The starting design was a nanobody (VHH) of 116 residues, and it had no well-defined position on its target, the WSC domain of the protein ARB_07870 from Arthroderma benhamiae.

Target sequence: DYTFDGCYTDTPESRALTSAAFVKENMTIAACSSLCKGYQFFGLEYGTECYCGDTRSNSSMQAPKSECNQPCGGDSSETCGAGYRIAIYKDD

Starting nanobody: QLQLVESGGGLVQAGGSLRLSCTASGSLDRGGWFRQGPGKEREFVAYIFIGDGIAYYADSVKGRFTISRDNAKNTLYLQMNSLKSEDTAVYYCAAYFEENPNKLVWGKGTRVTVSS

Co-folded model of the target and the binder:
């Protein structure tokens, strides 16, 4: 099961999660979790972007949870990161 | 108006190559290519960040497809090599524009048919 790990800064030059990426217009937290099944982490960014990884890069710094408040493309009642902010979930 | 116009689709034999173009009406922040095959959901193909040119690919196309950009022309390209019948799909360009960064804009698509 995945639990929320935090909101982190993120840039294309220094991605927090680098193993895989997916983009869906109707992205949700559950969709990203399914796409990243088997990875230690998944993360949502910009409402439609999903990133997977087995490690979280040290270059991404924790940010306030309120900065990861962009609605998910597929479910506006959920949040899916924001511009340059990735909402990361960890497999426990 | 924010627009993306794809071109370059067509009929190609398996093993062949094709280059798709996506011309944007303005400056892009990030964007890429998606495809929808017969009876399938639309799926991610490739994505590029305009500023640094870093690209991501679906596993099914890694090593065969290359996404690139020409920022002066506001154009994205998808070079498709070693084409297979399973690459048959309508290919869509989708991107975020710098002037409206919260809206993913989609093109109307261009059809690629790979014949055996």
């Amino acid at each position: 099961d995945y639990t929320f790990d935090g909101c982190y800064t993120d840039t294309p030059e220094s991605r927090a999660l680098t193993s895989a990426a997916f983009v869906k217009e109707n992205m949700t937290i559950a969709a990203c979790s399914s796409l990243c099944k088997g990875y230690q982490f998944f993360g949502l960014e910009y409402g439609t972007e999903c990133y997977c990884g087995d490690t979280r890069s040290n270059s991404s710094m924790q940010a306030p949870k309120s900065e990861c408040n962009q609605p998910c493309g597929g479910d506006s009642s959920e949040t899916c990161g924001a511009g340059y902010r990735i909402a990361i979930y960890k497999d426990d | 108006q924010l627009q993306l116009v794809e071109s370059g689709g067509g009929l190609v034999q398996a093993g062949g190559s094709l280059r798709l173009s996506c011309t944007a009406s303005g400056s892009l922040d990030r964007g890429g290519w998606f495809r929808q095959g017969p009876g399938k959901e639309r799926e991610f193909v490739a994505y590029i960040f305009i500023g640094d040119g870093i690209a991501y690919y679906a596993d099914s196309v890694k090593g065969r497809f290359t996404i690139s950009r020409d920022n002066a022309k506001n154009t994205l390209y998808l070079q498709m090599n070693s084409l297979k019948s399973e690459d048959t799909a309508v290919y869509y360009c989708a991107a975020y524009f710098e002037e409206n960064p919260n809206k993913l804009v989609w093109g109307k698509g261009t059809r690629v048919t790979v014949s055996s």

Every structure and outcome here was computed, and none was measured in an experiment. Residues are numbered sequentially along each chain, not by an antibody convention.

The first mutant changed the binder's phenylalanine 49 to tyrosine, adding a hydroxyl to a ring in CDR2. Predicted affinity fell. Neither version docked convincingly, so contacts could not explain why.

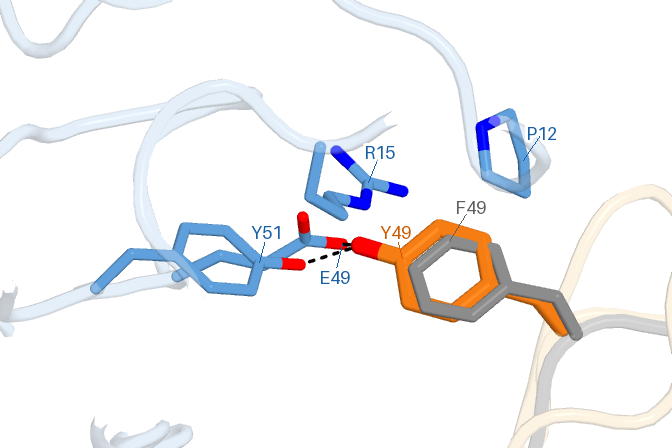
Phenylalanine 49 to tyrosine, with the old side chain gray, the new one orange, and target Pro12, Arg15, Glu49 and Tyr51 blue. Each close-up shows one of several predicted models, with close polar atoms joined by dashes; the description keeps to bonds found in a majority of the models.

In CDR1, arginine 30 to serine exchanged a long, positive side chain for a short, neutral one. This was predicted to impair binding, and the nanobody's placement stayed uncertain.

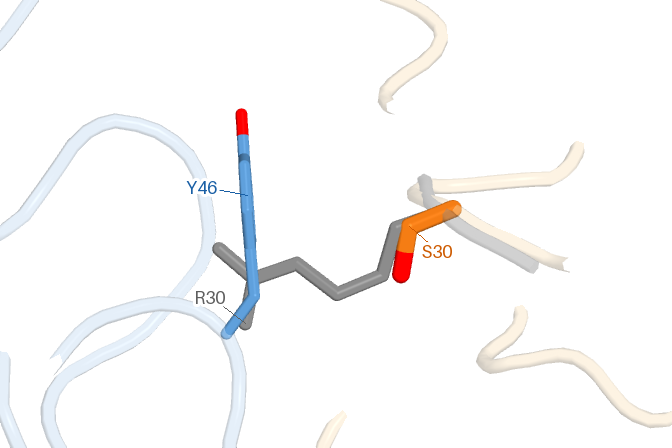
Arginine 30 to serine with target Tyr46, the old binder laid onto the new pose.

Tyrosine 96 to asparagine replaced a CDR3 ring with a small amide. Predicted affinity decreased relative to the start, with no dependable contacts to interpret.

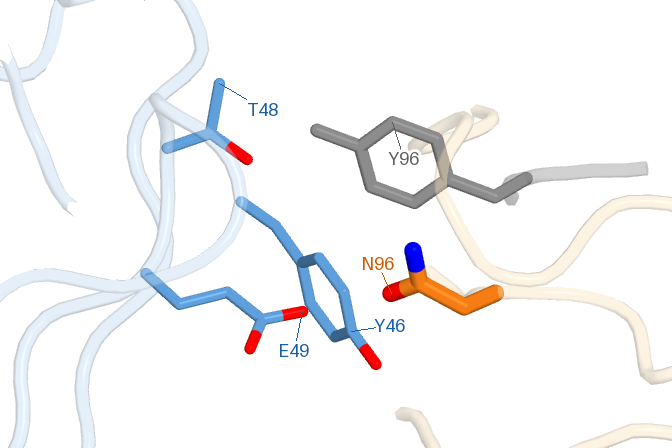
Tyrosine 96 to asparagine, with target Tyr46, Thr48 and Glu49.

Aspartate 52 to histidine removed a negative charge from CDR2. The change was predicted to diminish binding, and it left the pose unresolved.

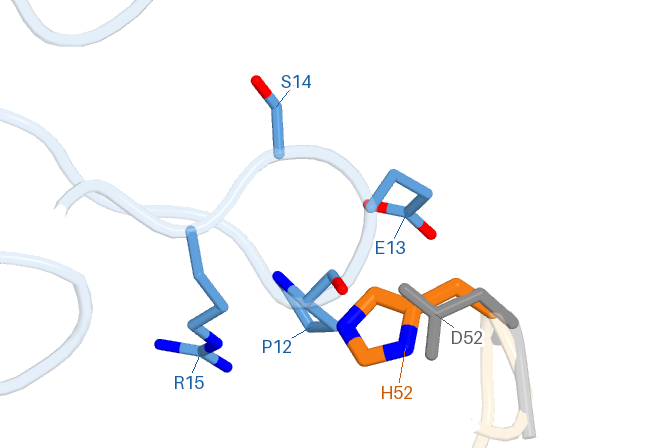
Aspartate 52 to histidine with target Pro12 through Arg15, the old binder superimposed on the new pose.

Proline 101 to valine relaxed a backbone constraint in CDR3 while keeping a small nonpolar group. Predicted affinity fell, and no clear interface emerged.

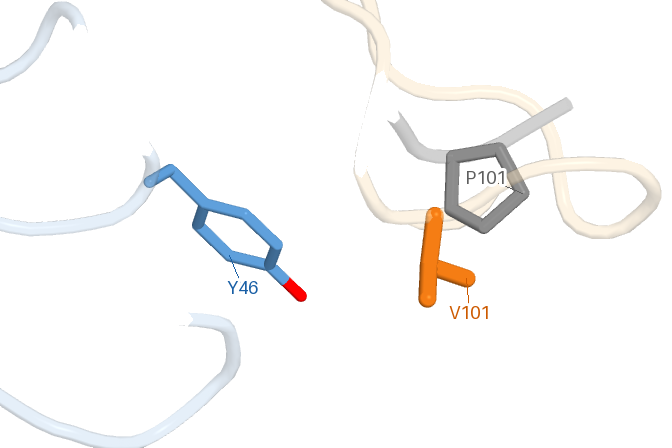
Proline 101 to valine, with target Tyr46.

At the same site, proline 101 to phenylalanine introduced an aromatic ring. It was predicted to impair binding, although the structure was too uncertain to say why.

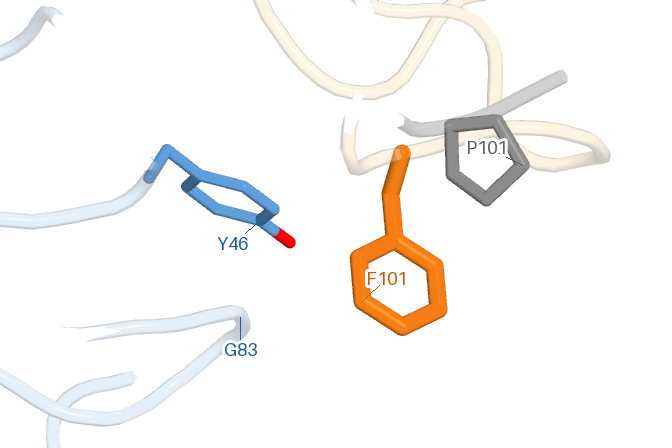
Proline 101 to phenylalanine, with target Tyr46 and Gly83.

Phenylalanine 49 to glutamate put an acid in place of the hydrophobic CDR2 ring. Predicted affinity decreased, and the nanobody still lacked a settled position.

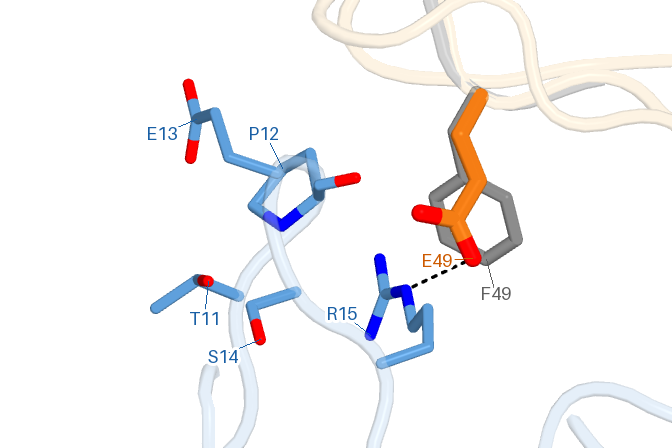
Phenylalanine 49 to glutamate with target Thr11 through Arg15, the old binder overlaid on the new pose.

Aspartate 29 to lysine reversed a charge in CDR1. This mutant was predicted to diminish binding, and neither residue could be assigned reliable partners.

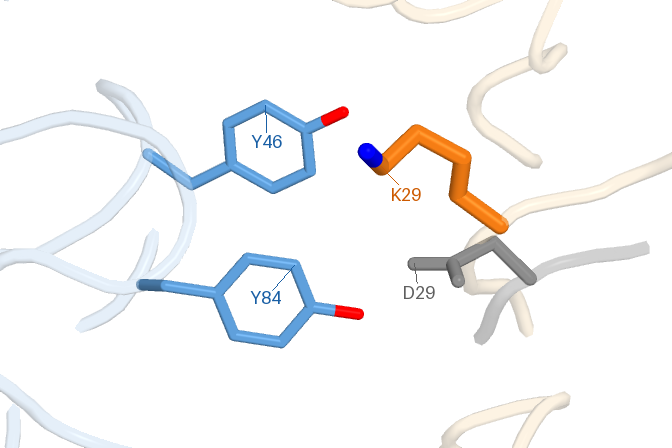
Aspartate 29 to lysine, with target Tyr46 and Tyr84.

Tyrosine 96 to leucine gave CDR3 a branched, purely hydrophobic side chain. Predicted affinity fell and the docking remained doubtful, leaving the starting nanobody as the best design so far.

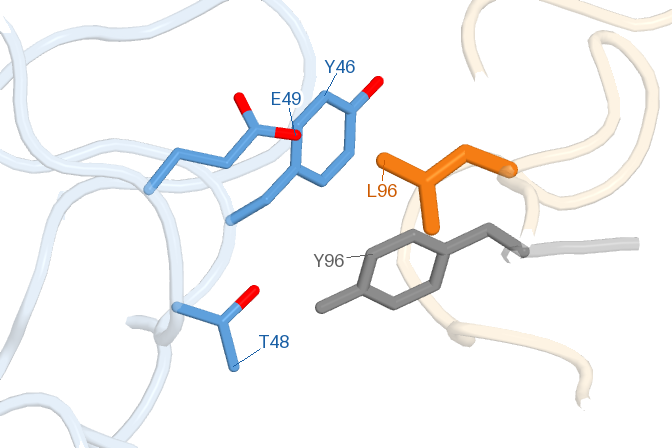
Tyrosine 96 to leucine, with target Tyr46, Thr48 and Glu49.

Tyrosine 96 to arginine placed a long, positive side chain at that position. Predicted affinity rose sharply, and the change was carried forward. The nanobody now adopted a well-defined pose, in which its Arg96 lay against target Tyr46 and formed a salt bridge with target Glu49. Arginine can both rest on an aromatic ring and pair with a carboxylate. Tyrosine, asparagine and leucine all lack its charge, which suggested that the salt bridge helped fix the binder in place.

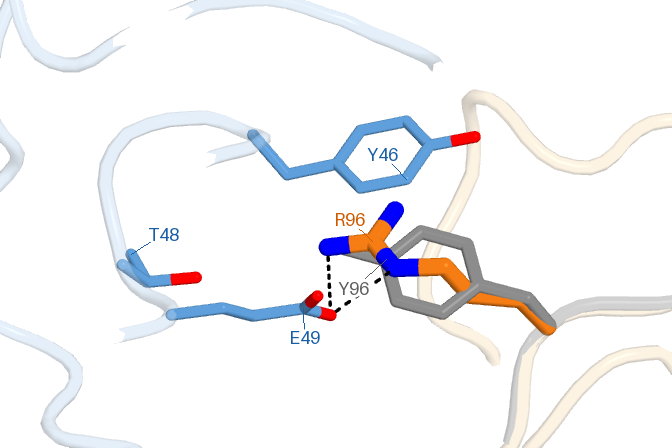
Tyrosine 96 to arginine with target Tyr46, Thr48 and Glu49, the old binder laid onto the new pose.

On this background, aspartate 29 to methionine replaced a residue that hydrogen-bonded to target Tyr84. Predicted affinity decreased. Met29 touched target Pro12, Tyr46 and Tyr84. Elsewhere, binder Phe44 met target Ala21, binder Pro101 met target Tyr46, and binder Arg96 gained a hydrogen bond to target Thr48. The added contacts apparently did not make up for losing the aspartate's hydrogen bond or charge.

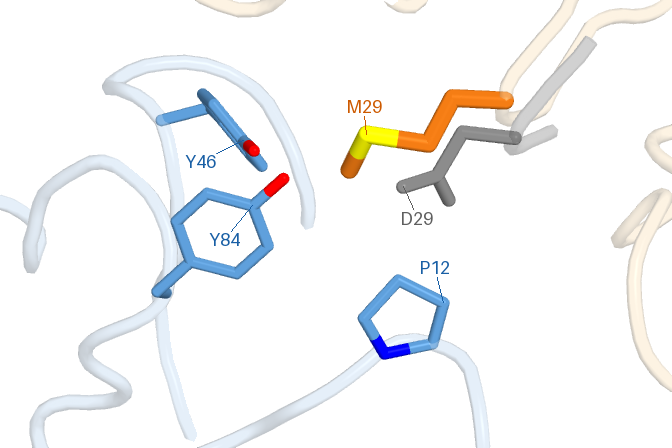
Aspartate 29 to methionine, with target Pro12, Tyr46 and Tyr84.

Tyrosine 47 to leucine altered the edge of CDR2, where the tyrosine had rested on target Val23 and hydrogen-bonded to target Glu49. The change was predicted to improve binding and was kept. Leu47 only grazed target Ala21, Val23 and Tyr51, so its own contacts did not explain the gain. Possibly the smaller side chain let its neighbours fit more comfortably.

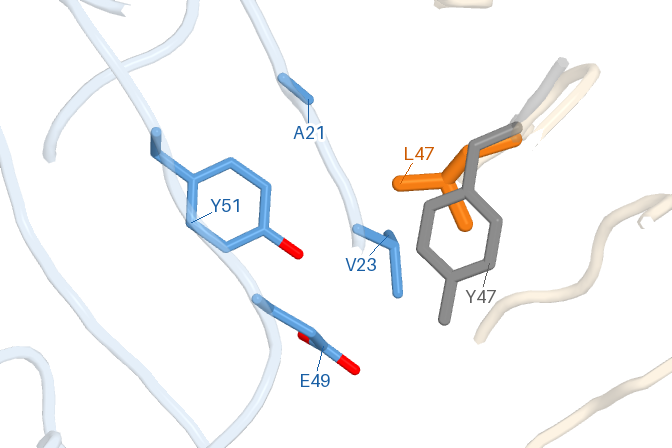
Tyrosine 47 to leucine, with target Ala21, Val23, Glu49 and Tyr51.

Glycine 51 to serine added a small polar side chain at a CDR2 position with no consistent partner on the target. Predicted affinity increased, making this mutant, which also carried Arg96 and Leu47, the best design so far. Ser51 hydrogen-bonded to the backbone of target Pro12, and binder Phe49 came to rest on the same proline. The new bond probably helped hold CDR2 against this target loop, and serine's lower flexibility may have contributed.

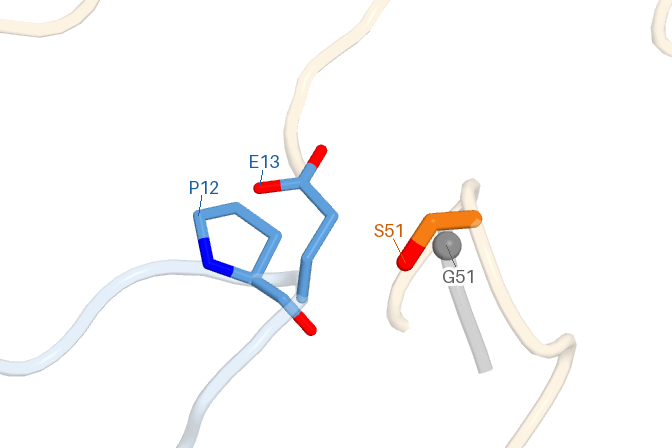
Glycine 51 to serine, with target Pro12 and Glu13.

Tyrosine 56 to histidine changed the ring at the far end of CDR2. The tyrosine had lain across target Arg15, Thr18, Ala20 and Ala21, with hydrogen bonds to Arg15 and the Thr18 backbone. Predicted affinity fell steeply, and the nanobody could no longer be placed reliably. Histidine was probably too short to cover that patch and reach the same polar partners.

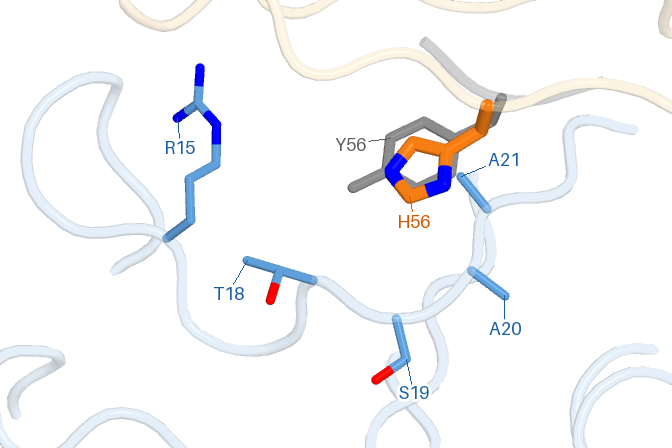
Tyrosine 56 to histidine, with target Arg15 and Thr18 through Ala21.

Aspartate 29 to valine put a branched nonpolar group where the aspartate now touched target Pro12 as well as bonding to target Tyr84. It was predicted to impair binding. Val29 made only glancing contact with either residue. Binder Arg30 gained packing against target Glu49, and Arg96 a hydrogen bond to target Thr48. However, binder Phe49 left target Pro12, and Pro101 lost its backbone hydrogen bond to target Tyr46 and its contact with target Tyr84. The aspartate thus seemed to help align the surrounding loops.

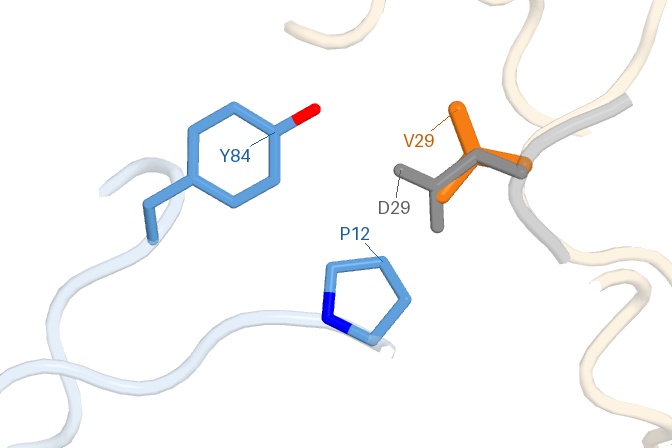
Aspartate 29 to valine, with target Pro12 and Tyr84.

Proline 101 to tryptophan enlarged a residue that leaned on target Tyr84 and hydrogen-bonded through its backbone to target Tyr46. Predicted affinity decreased. Trp101 kept both interactions and added packing against target Tyr46 and Gly83, but binder Arg30 lost its contact with that tyrosine. Since valine and phenylalanine had also fared worse in the starting design, proline's restraint on the CDR3 backbone may have mattered more than extra surface.

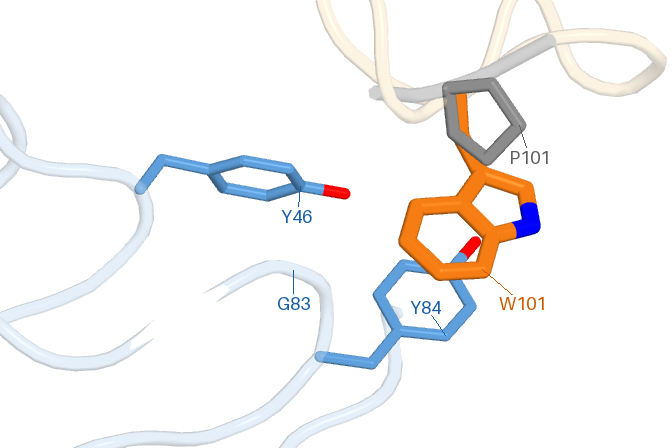
Proline 101 to tryptophan, with target Tyr46, Gly83 and Tyr84.

Aspartate 29 to phenylalanine substituted a ring for the acid that contacted target Pro12 and Tyr84. This was predicted to diminish binding greatly. Phe29 still touched Pro12 but made no hydrogen bond to Tyr84. Target Tyr46 lost both its packing with binder Arg30 and its bond to the Pro101 backbone, while binder Phe49 came away from target Pro12. A rigid, bulky ring probably compounded the loss of the aspartate by disturbing nearby contacts.

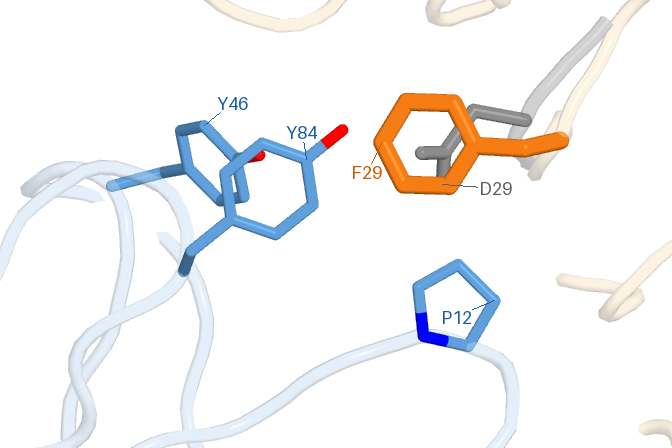
Aspartate 29 to phenylalanine, with target Pro12, Tyr46 and Tyr84.

Arginine 96 to isoleucine exchanged the partner of target Tyr46 and Glu49 for a shorter, hydrophobic residue. There was a large fall in predicted affinity, and the pose became uncertain. Isoleucine cannot form a salt bridge, which was the likely cause.

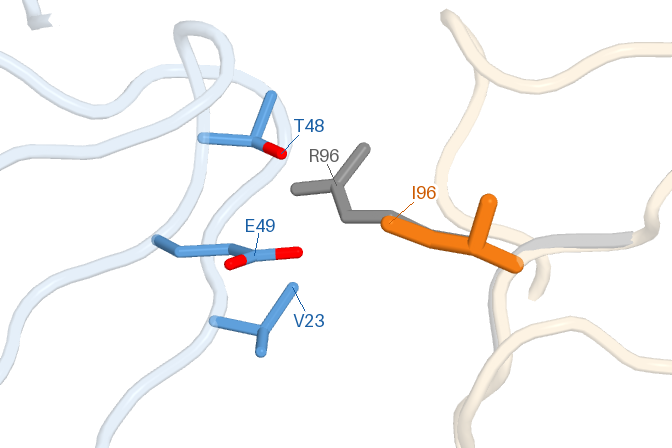
Arginine 96 to isoleucine with target Val23, Thr48 and Glu49, the old binder superimposed on the new pose.

Arginine 96 to phenylalanine offered those same two target residues a flat, uncharged ring. It was predicted to impair binding severely, and no trustworthy pose remained. As with the original tyrosine, an aromatic surface apparently could not stand in for the positive charge.

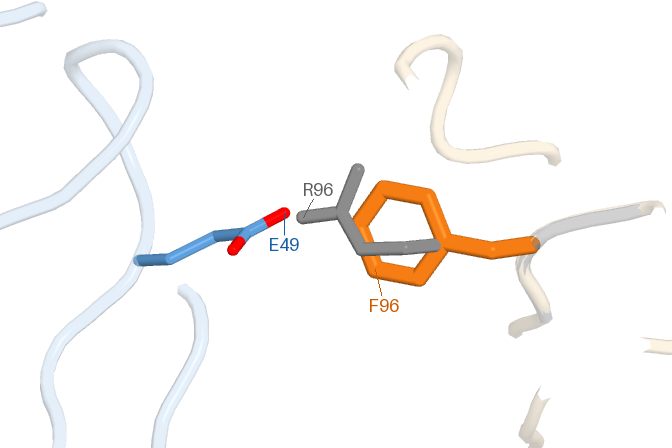
Arginine 96 to phenylalanine with target Glu49, the old binder overlaid on the new pose.

The best design overall combined tyrosine 96 to arginine, tyrosine 47 to leucine and glycine 51 to serine. Its predicted affinity was far above that of the start, and its interface was modelled with confidence.

Final nanobody: QLQLVESGGGLVQAGGSLRLSCTASGSLDRGGWFRQGPGKEREFVALIFISDGIAYYADSVKGRFTISRDNAKNTLYLQMNSLKSEDTAVYYCAARFEENPNKLVWGKGTRVTVSS

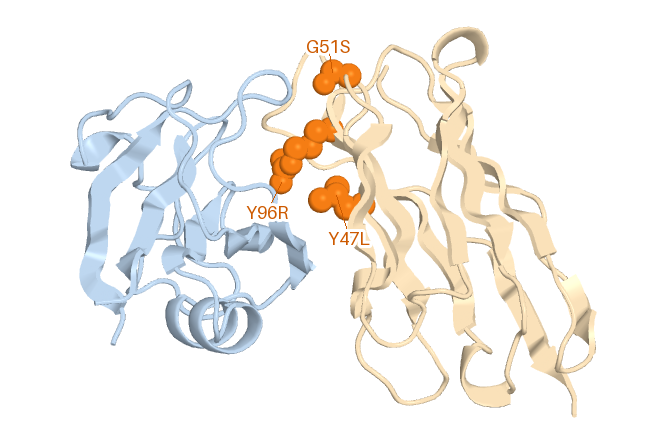
The whole final complex, with the target pale blue, the binder pale orange, and the side chains of Leu47, Ser51 and Arg96 as orange spheres.

Above all, the predictions favored positive charge facing the target's acidic and aromatic patch of Glu45, Tyr46, Glu49 and Tyr51. Binder Arg96 paired with Glu49, while binder Arg30 bridged to both glutamates and hydrogen-bonded to Tyr51. Both arginines lay against Tyr46.

Around that centre, the favored binder had tyrosine at 56 to span target Arg15, Thr18, Ala20 and Ala21, and phenylalanine at 49 against target Pro12, Arg15 and Tyr51. Short polar residues suited the target's loops, with Ser51 bonding to the Pro12 backbone and Asp29 to Tyr84. Proline was preferred at 101, and leucine over tyrosine at 47. Framework residues completed the interface, although none of these was varied: binder Phe34 and Phe44 covered target Val23, Phe44 also met target Phe22, and binder Arg42 and Trp106 engaged target Glu25.

The predictions argued most strongly against an uncharged residue at 96, histidine at 56 and phenylalanine at 29. They also disfavored methionine, valine or lysine at 29 and every replacement tried for Pro101. On this target, added hydrophobic contact was not worth the loss of a well-placed charge, hydrogen bond or proline in the modelled complex.